# Mutating a nanobody against a cyanobacterial heavy metal transport protein

The target is the heavy metal transport detoxification protein from Cyanobacteriota.

Target sequence: MAIQLKVPSIVCDGCADTITKAITELDSGAKVKVNVETKEVSTETSASESAVREAITAKGHTVE

Starting nanobody sequence, numbered sequentially along the chain: QVQLQESGGGLVQAGGSLRLSCTYSGQTSSIFAVGWFRQAPGKERETVATIYFFNGRTQYADAVKGRFTISRDNAKDTVYLEMNSLKPEDTAVYYCASDSYTSPYGEFDNWGQGTQVTVSS

This is the structural model for those sequences.
């Protein structure tokens, strides 16, 4: 399942690492790419979009 | 690791067409995007087109929009660059490269060796 989300609270590589870990904790087989410049998170995962959103917001990030 | 190999370059007259192929192998599930790049003598390497594997989106440099098409054939593990209405300024060495999920965004870590395209007037 290919999911792309806008996460405006991303500001640095540390944010990218936190978000990647949140998604891989949810789905250990997930593939995650974060674009810090555009604030976009792209992932191939078996998890639902709502679960991915919750995992990201649980780490203190805003998802549009 | 991902390995990439270009083919399909050659000499073509202005107004003509060529199709370049980029065959990828190895850890291909790690590929986030494949891009085509070119470098003419005395110029910096420039991006030509990109295809994103996770959603199939494509992007093109302004200079090639409407003339070039990037595409992917998953069954053949190949990305193509169809080049139409070729101009002498398209003369360059063309490279394909991959951006993996394990590298920082926009860092194309794996490169082919290049294929020469020469467009005569």
């Amino acid at each position: 399942m290919a999911i792309q989300l806008k996460v405006p609270s991303i500001v640095c590589d540390g944010c990218a690492d936190t978000i990647t870990k949140a998604i891989t904790e949810l789905d250990s087989g997930a593939k995650v790419k974060v674009n810090v410049e555009t604030k976009e998170v792209s992932t191939e995962t078996s998890a639902s979009e709502s679960a991915v959103r919750e995992a990201i917001t649980a780490k203190g990030h805003t998802v549009e | 690791q991902v390995q990439l190999q270009e083919s399909g370059g050659g000499l073509v007259q202005a107004g003509g067409s060529l199709r370049l192929s980029c065959t990828y192998s190895g850890q291909t599930s790690s590929i986030f995007a494949v891009g085509w790049f070119r470098q003419a003598p005395g110029k910096e390497r420039e991006t030509v087109a990109t295809i994103y594997f996770f959603n199939g989106r494509t992007q093109y440099a302004d200079a090639v929009k409407g003339r070039f098409t990037i595409s992917r054939d998953n069954a053949k593990d190949t990305v193509y660059l169809e080049m139409n209405s070729l101009k002498p300024e398209d003369t360059a060495v063309y490279y394909c490269a991959s951006d993996s999920y394990t590298s920082p965004y926009g860092e194309f870590d794996n490169w082919g060796q290049g294929t020469q395209v020469t467009v005569s007037s």

All structures and outcomes here are computed predictions, untested by experiment.

## 1. Pro104Tyr

The first mutant replaces Pro104, in the binder's CDR3, with tyrosine. The starting design cannot be placed reliably on the target, so the proline's contacts are unknown.

Carrying Pro104Tyr, the nanobody is predicted to bind more strongly, and the mutant becomes the parent sequence, on which further mutations are made. Tyr104 rests against Asp13 and Ala16 of the target's helix, hydrogen-bonds to Asp17, and forms a backbone-to-backbone hydrogen bond with the loop residue Val36. A large ring with a polar tip plausibly anchors CDR3 between helix and loop.

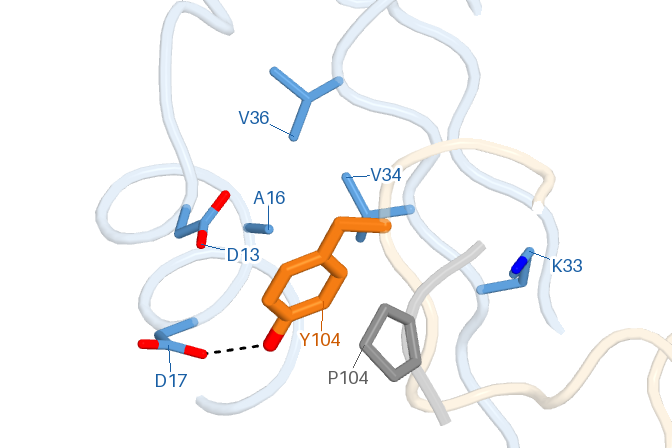
Pro104Tyr, with the old side chain in gray, the new one in orange, and target residues including Asp13, Ala16, Asp17 and Val36 in blue. Only one of the repeated predictions is pictured each time, with dashes for its possible hydrogen bonds; the text goes by what most predictions agree on, which may be fewer bonds.

## 2. Ser29Asp and Tyr105Arg

This mutant combines Ser29Asp in CDR1 with Tyr105Arg in CDR3. Ser29 makes a backbone hydrogen bond with target Lys31, while Tyr105 hydrogen-bonds to target Asp13 and lies against it, Val36 and Glu37.

Of the two, parent and double mutant, the better predicted binder is the mutant, and both mutations are kept. Asp29 retains the backbone bond and adds a salt bridge to Lys31. Arg105 forms a salt bridge with Asp13 and still touches Glu37, although binder Tyr101 loses a hydrogen bond to target Glu44. Complementary charges probably explain the gain, but this comparison cannot apportion it between the mutations.

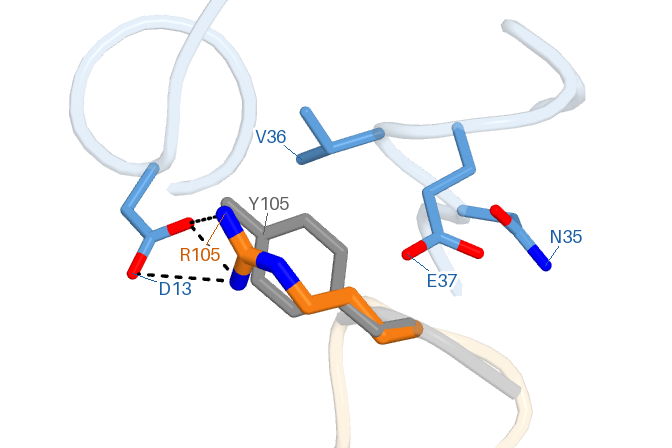
Tyr105Arg beside target Asp13, Asn35, Val36 and Glu37.

## 3. Phe54Tyr

Phe54Tyr adds a hydroxyl to a CDR2 ring that lies on the target's strand residues Ala2, Gln4 and Ser42.

The mutation yields a binder expected to grip the target less firmly than the parent sequence, which is retained. Tyr54 still meets Ala2 and Ser42 and now hydrogen-bonds to Gln4 and Ser42. These bonds may not repay the cost of stripping water from the hydroxyl and losing the packing against Gln4.

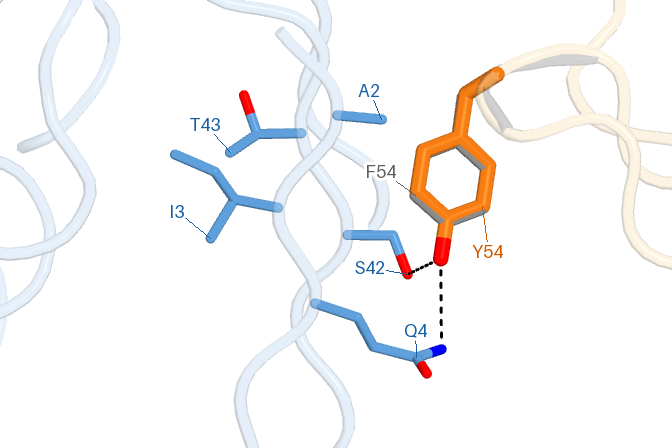
Phe54Tyr beside target Ala2, Gln4 and Ser42.

## 4. Phe54Asn

Phe54Asn exchanges the same ring, which covers target Ala2, Gln4 and Ser42, for a small amide.

Should the binder carry this mutation, its predicted affinity falls sharply, so Phe54 stays. Asn54 leaves those partners and touches target Glu44, to which binder Tyr101 regains its hydrogen bond. Neither contact appears to replace a broad nonpolar face laid across the strands.

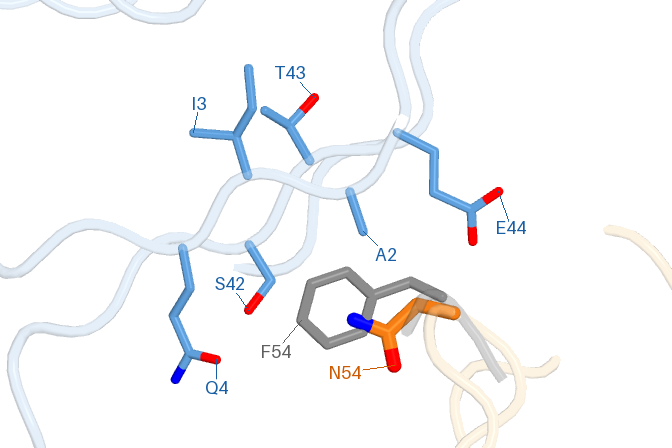
Phe54Asn with target Ala2, Gln4, Ser42 and Glu44.

## 5. Arg105Asn

Arg105Asn shortens and neutralizes the CDR3 side chain that pairs with target Asp13 and leans on Glu37.

With asparagine here, the nanobody is modelled as a weaker binder than the parent sequence, and arginine remains. Asn105 only grazes target Asn35 and Glu37. The likely cost is the salt bridge, since an acidic patch suits a long, positively charged partner.

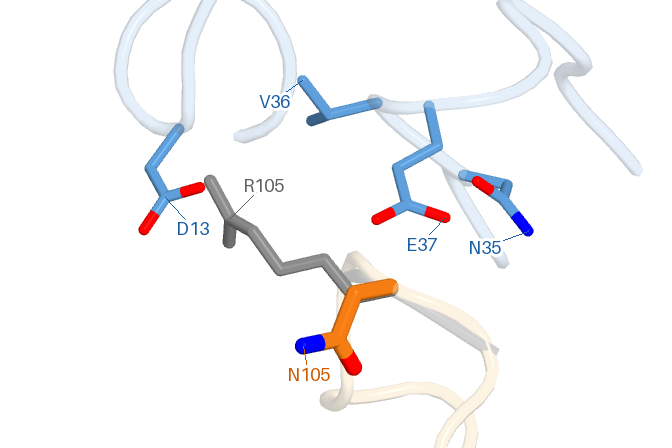
Arg105Asn near target Asp13, Asn35 and Glu37.

## 6. Asp99Asn

Asp99, in CDR3, forms a salt bridge with target Lys33. Asp99Asn removes its charge while preserving its size.

Between parent and mutant, the prediction favors the mutant, which becomes the new parent sequence. Asn99 hydrogen-bonds to Lys33, and binder Arg105 gains a backbone hydrogen bond to the same lysine, while Tyr104 loses contact with target Val34. A neutral amide may be cheaper to bury than a carboxylate, or the loop may settle more favorably; the contacts do not decide between these readings.

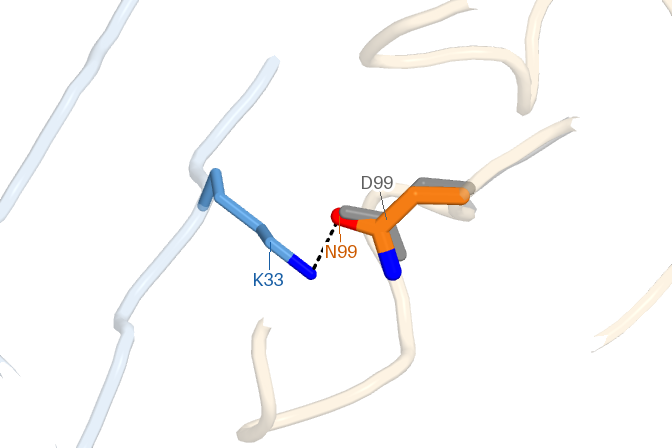
Asp99Asn beside target Lys33.

## 7. Tyr101Ile

Tyr101, in CDR3, lies along the target strand at Lys31, Val32 and Lys33. Tyr101Ile substitutes a branched aliphatic side chain.

The result is a binder predicted to hold the target far less firmly, and the mutation is discarded. The mutant has no dependable binding pose from which to read contacts. Hydrophobicity alone seems insufficient, perhaps because a flat ring fits better against the lysines' long hydrocarbon stems.

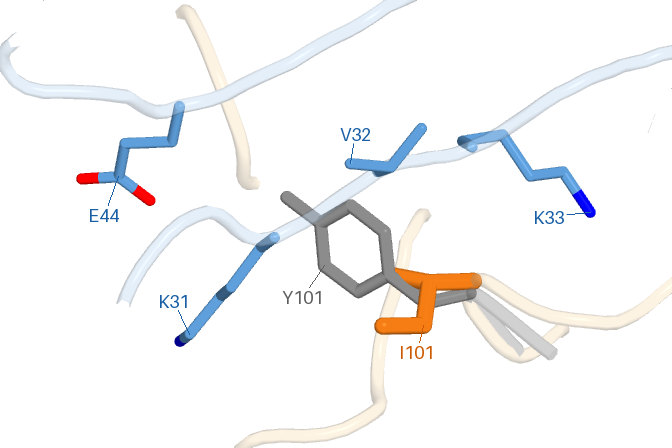
Tyr101Ile, laid onto the parent's pose, with target Lys31, Val32, Lys33 and Glu44.

## 8. Tyr104Trp and Gly106Glu

Tyr104Trp and Gly106Glu enlarge two CDR3 residues together. Tyr104 contacts target Asp13, Ala16 and Asp17, with hydrogen bonds to Asp17 and the Val36 backbone. Gly106 scarcely reaches target Asn35 and Glu37.

Should the binder carry both, its affinity is expected to fall, and neither is kept. Trp104 preserves the helix packing and backbone bond and adds contact with target Val34, but loses the Asp17 hydrogen bond. Glu106 remains marginal. Elsewhere, binder Asp29 gains a backbone hydrogen bond to target Lys31, and Phe54 touches target Glu44. The lost bond or the added negative charge near Glu37 could be responsible, but their effects cannot be separated.

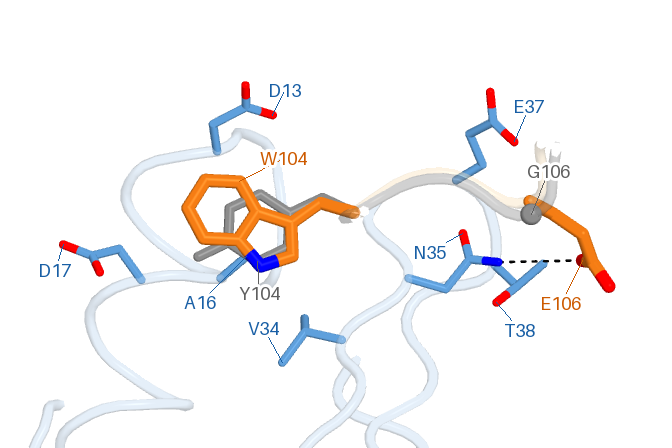
Tyr104Trp and Gly106Glu with target Asp13, Ala16, Asp17, Val34, Asn35 and Glu37.

## 9. Tyr104Ser

Tyr104Ser keeps a hydroxyl but removes the ring that lies against target Asp13, Ala16 and Asp17.

Carrying serine, the nanobody is predicted to be a much weaker binder, so the parent sequence stands. Ser104 hydrogen-bonds to Asp13 and keeps the backbone bond with target Val36, but the helix packing and Asp17 bond disappear. Binder Asp29 also loses its salt bridge, while Arg105 gains one with target Glu37 and Phe54 touches target Glu44. A hydroxyl apparently achieves little here without the ring's bulk and reach.

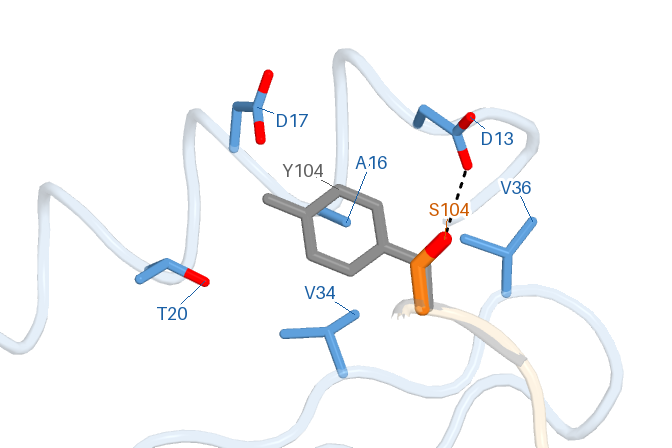
Tyr104Ser among target Asp13, Ala16, Asp17 and Val36.

## 10. Tyr104Val

Tyr104Val puts a compact hydrophobic group in place of the tyrosine that covers the target helix and bonds to its Asp17.

Of the two sequences, the parent is by far the better predicted binder and is retained. Val104 touches target Val36 and keeps the backbone bond to it, but no longer engages the helix. Binder Asp29 trades its salt bridge to target Lys31 for a backbone hydrogen bond, and Arg105 loses its bond to target Lys33. Like serine, valine is probably too short to fill this site.

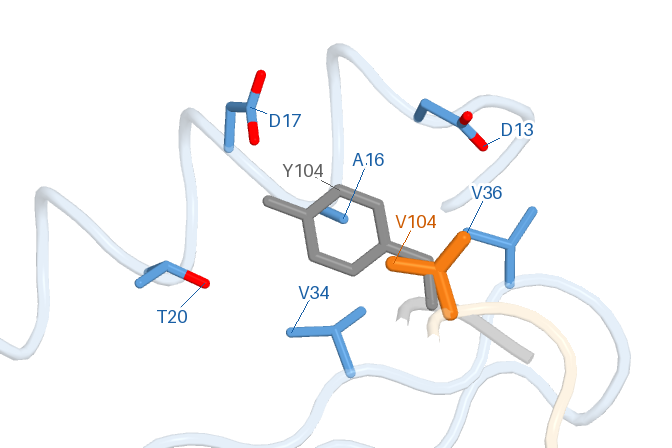
Tyr104Val among target Asp13, Ala16, Asp17 and Val36.

## 11. Gly106Ser

Gly106Ser adds a small polar side chain where CDR3 only brushes target Asn35 and Glu37.

This yields a binder modelled to grip more firmly, and it becomes the parent sequence. Ser106 hydrogen-bonds to both residues and also makes a backbone hydrogen bond with Glu37, while binder Tyr104 recovers contact with target Val34. Serine seems to reach these polar partners without crowding them.

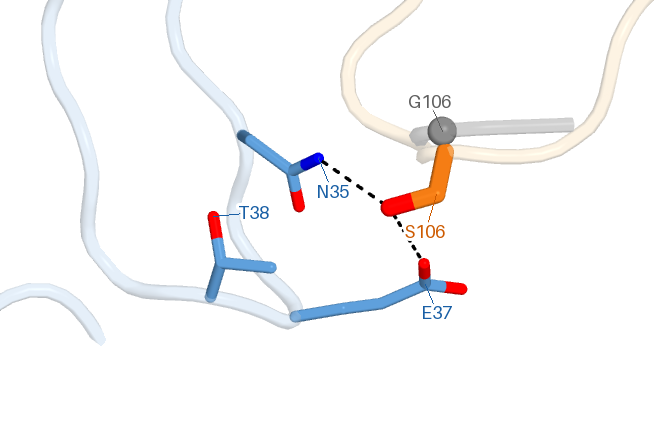
Gly106Ser beside target Asn35, Glu37 and Thr38.

## 12. Ser103Gly

Ser103Gly removes the side chain of a CDR3 residue that makes a backbone hydrogen bond with target Lys33.

If the binder carries glycine here, its computed affinity falls, so serine stays. The backbone bond survives, and packing against target Val36 passes from binder Tyr104 to Arg105. These contacts do not clearly explain the loss, although glycine may make the loop more flexible and costlier to order.

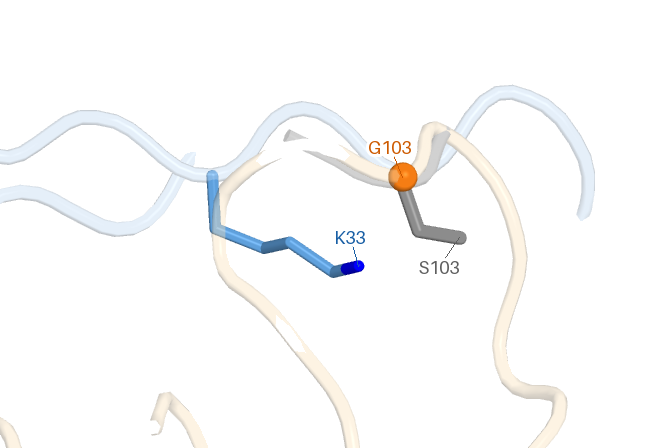
Ser103Gly beside target Lys33.

## 13. Ser106Asn

Ser106Asn places a larger polar group at the CDR3 position that hydrogen-bonds to target Asn35 and Glu37.

With this mutation, the nanobody is expected to bind far more weakly than the parent sequence, and Ser106 is retained. Asn106 loses those bonds and makes only glancing contact. New packing of binder Phe54 on target Glu44, and of Arg105 on target Val36, does not compensate. The site probably demands serine's size and geometry as well as polarity.

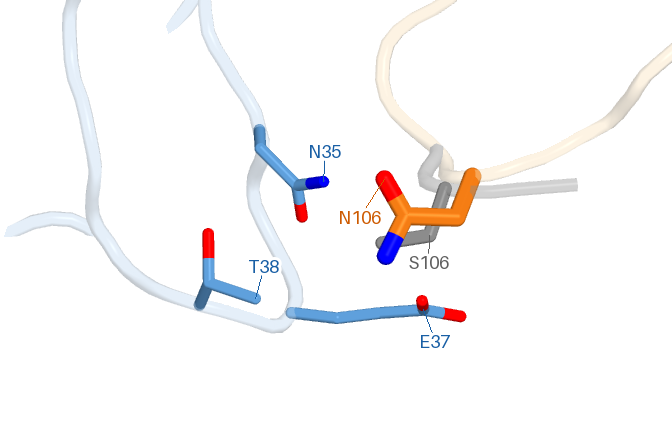
Ser106Asn beside target Asn35, Glu37 and Thr38.

## 14. Tyr101Asn

Tyr101Asn replaces the CDR3 ring lying along target Lys31, Val32 and Lys33 with a short amide.

Between the two, the parent is predicted to be much the better binder, and it stays. As with isoleucine, the mutant cannot be positioned with confidence. That both a polar and an aliphatic replacement behave this way suggests that the tyrosine's broad ring helps to seat the whole binder.

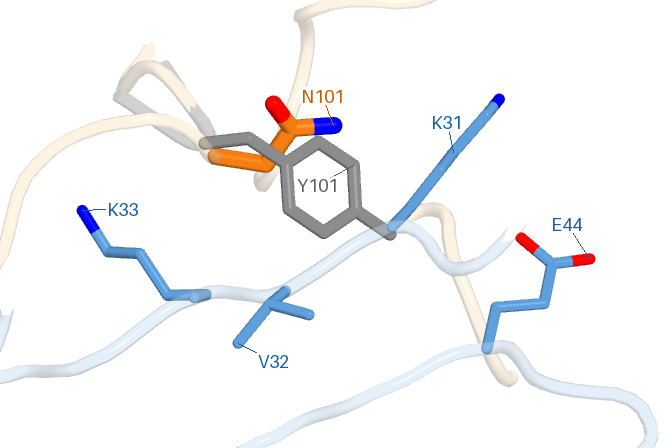
Tyr101Asn, laid onto the parent's pose, with target Lys31, Val32, Lys33 and Glu44.

## 15. Phe54Thr

Phe54Thr introduces a small branched residue where CDR2 meets target Ala2, Gln4 and Ser42.

It yields a binder with a far looser predicted grip, and is not carried forward. Thr54 contacts target Glu44 instead. Binder Tyr101 gains a hydrogen bond to that glutamate, and Asp29 a backbone bond to target Lys31. The resemblance to Phe54Asn suggests that scattered polar contacts cannot make up for the ring's packing.

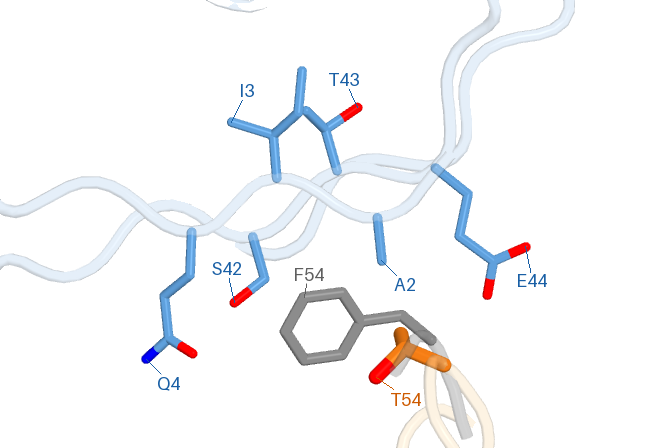
Phe54Thr with target Ala2, Gln4, Ser42 and Glu44.

## 16. Arg105Ile

Arg105, in CDR3, pairs with target Asp13, rests on Glu37 and makes a backbone hydrogen bond with Lys33. Arg105Ile makes this position nonpolar.

Should the binder carry isoleucine, its predicted affinity drops steeply, and the parent sequence is kept. Ile105 preserves the backbone bond and the Glu37 contact but loses the salt bridge. Together with Arg105Asn, this points to charge pairing with Asp13 as arginine's likely contribution.

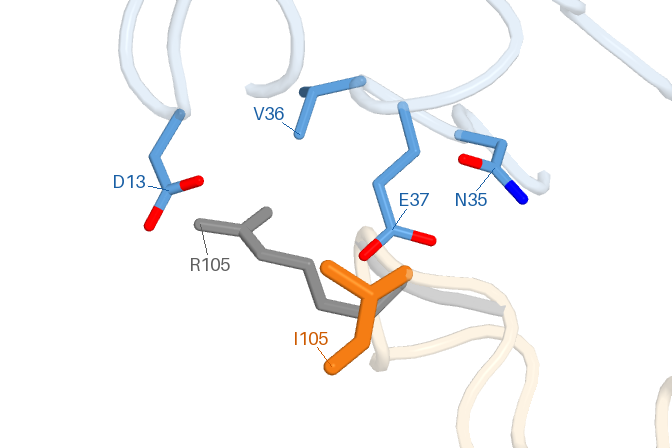
Arg105Ile near target Asp13, Asn35, Val36 and Glu37.

## What the target asks of a binder

The best design carries Ser29Asp, Asp99Asn, Pro104Tyr, Tyr105Arg and Gly106Ser. It has a confidently modelled interface and is predicted to bind far better than the starting nanobody.

Final sequence: QVQLQESGGGLVQAGGSLRLSCTYSGQTDSIFAVGWFRQAPGKERETVATIYFFNGRTQYADAVKGRFTISRDNAKDTVYLEMNSLKPEDTAVYYCASNSYTSYRSEFDNWGQGTQVTVSS

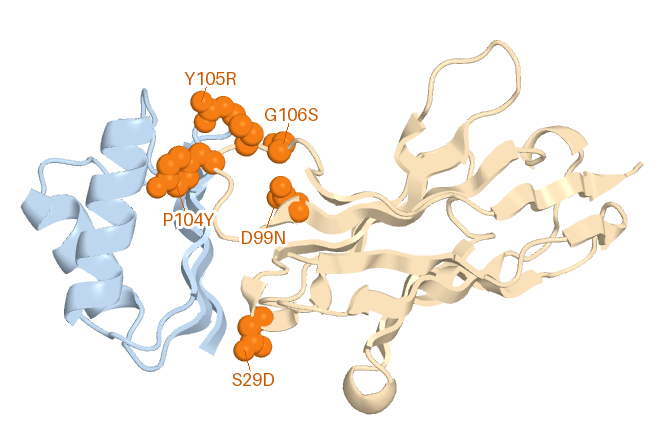
The final complex, with the target in pale blue, the binder in pale orange and side chains that differ from the start as orange spheres.

The predictions favor aromatic residues at three binder positions: Phe54 on the target's Ala2, Gln4 and Ser42, Tyr101 along its Lys31–Lys33 strand, and Tyr104 between its helix and Val36, with a hydrogen bond to Asp17. They also favor a long, positive side chain at 105, facing target Asp13. Binder Asp29 complements target Lys31, although its benefit is never isolated.

Small polar residues complete the modelled interface. Target Lys33 is held by the binder's neutral Asn99, by backbone hydrogen bonds with Ser100, Ser103 and Arg105, and by packing from Phe32. Serine at 106 suits target Asn35 and Glu37.

The predictions argue most strongly against replacing the rings at 54, 101 and 104 with smaller side chains, and against isoleucine at 105 or asparagine at 106. They also disfavor tyrosine at 54, glycine at 103 and asparagine at 105. As positions 54 and 99 show, an extra hydrogen bond or a salt bridge does not by itself improve predicted binding.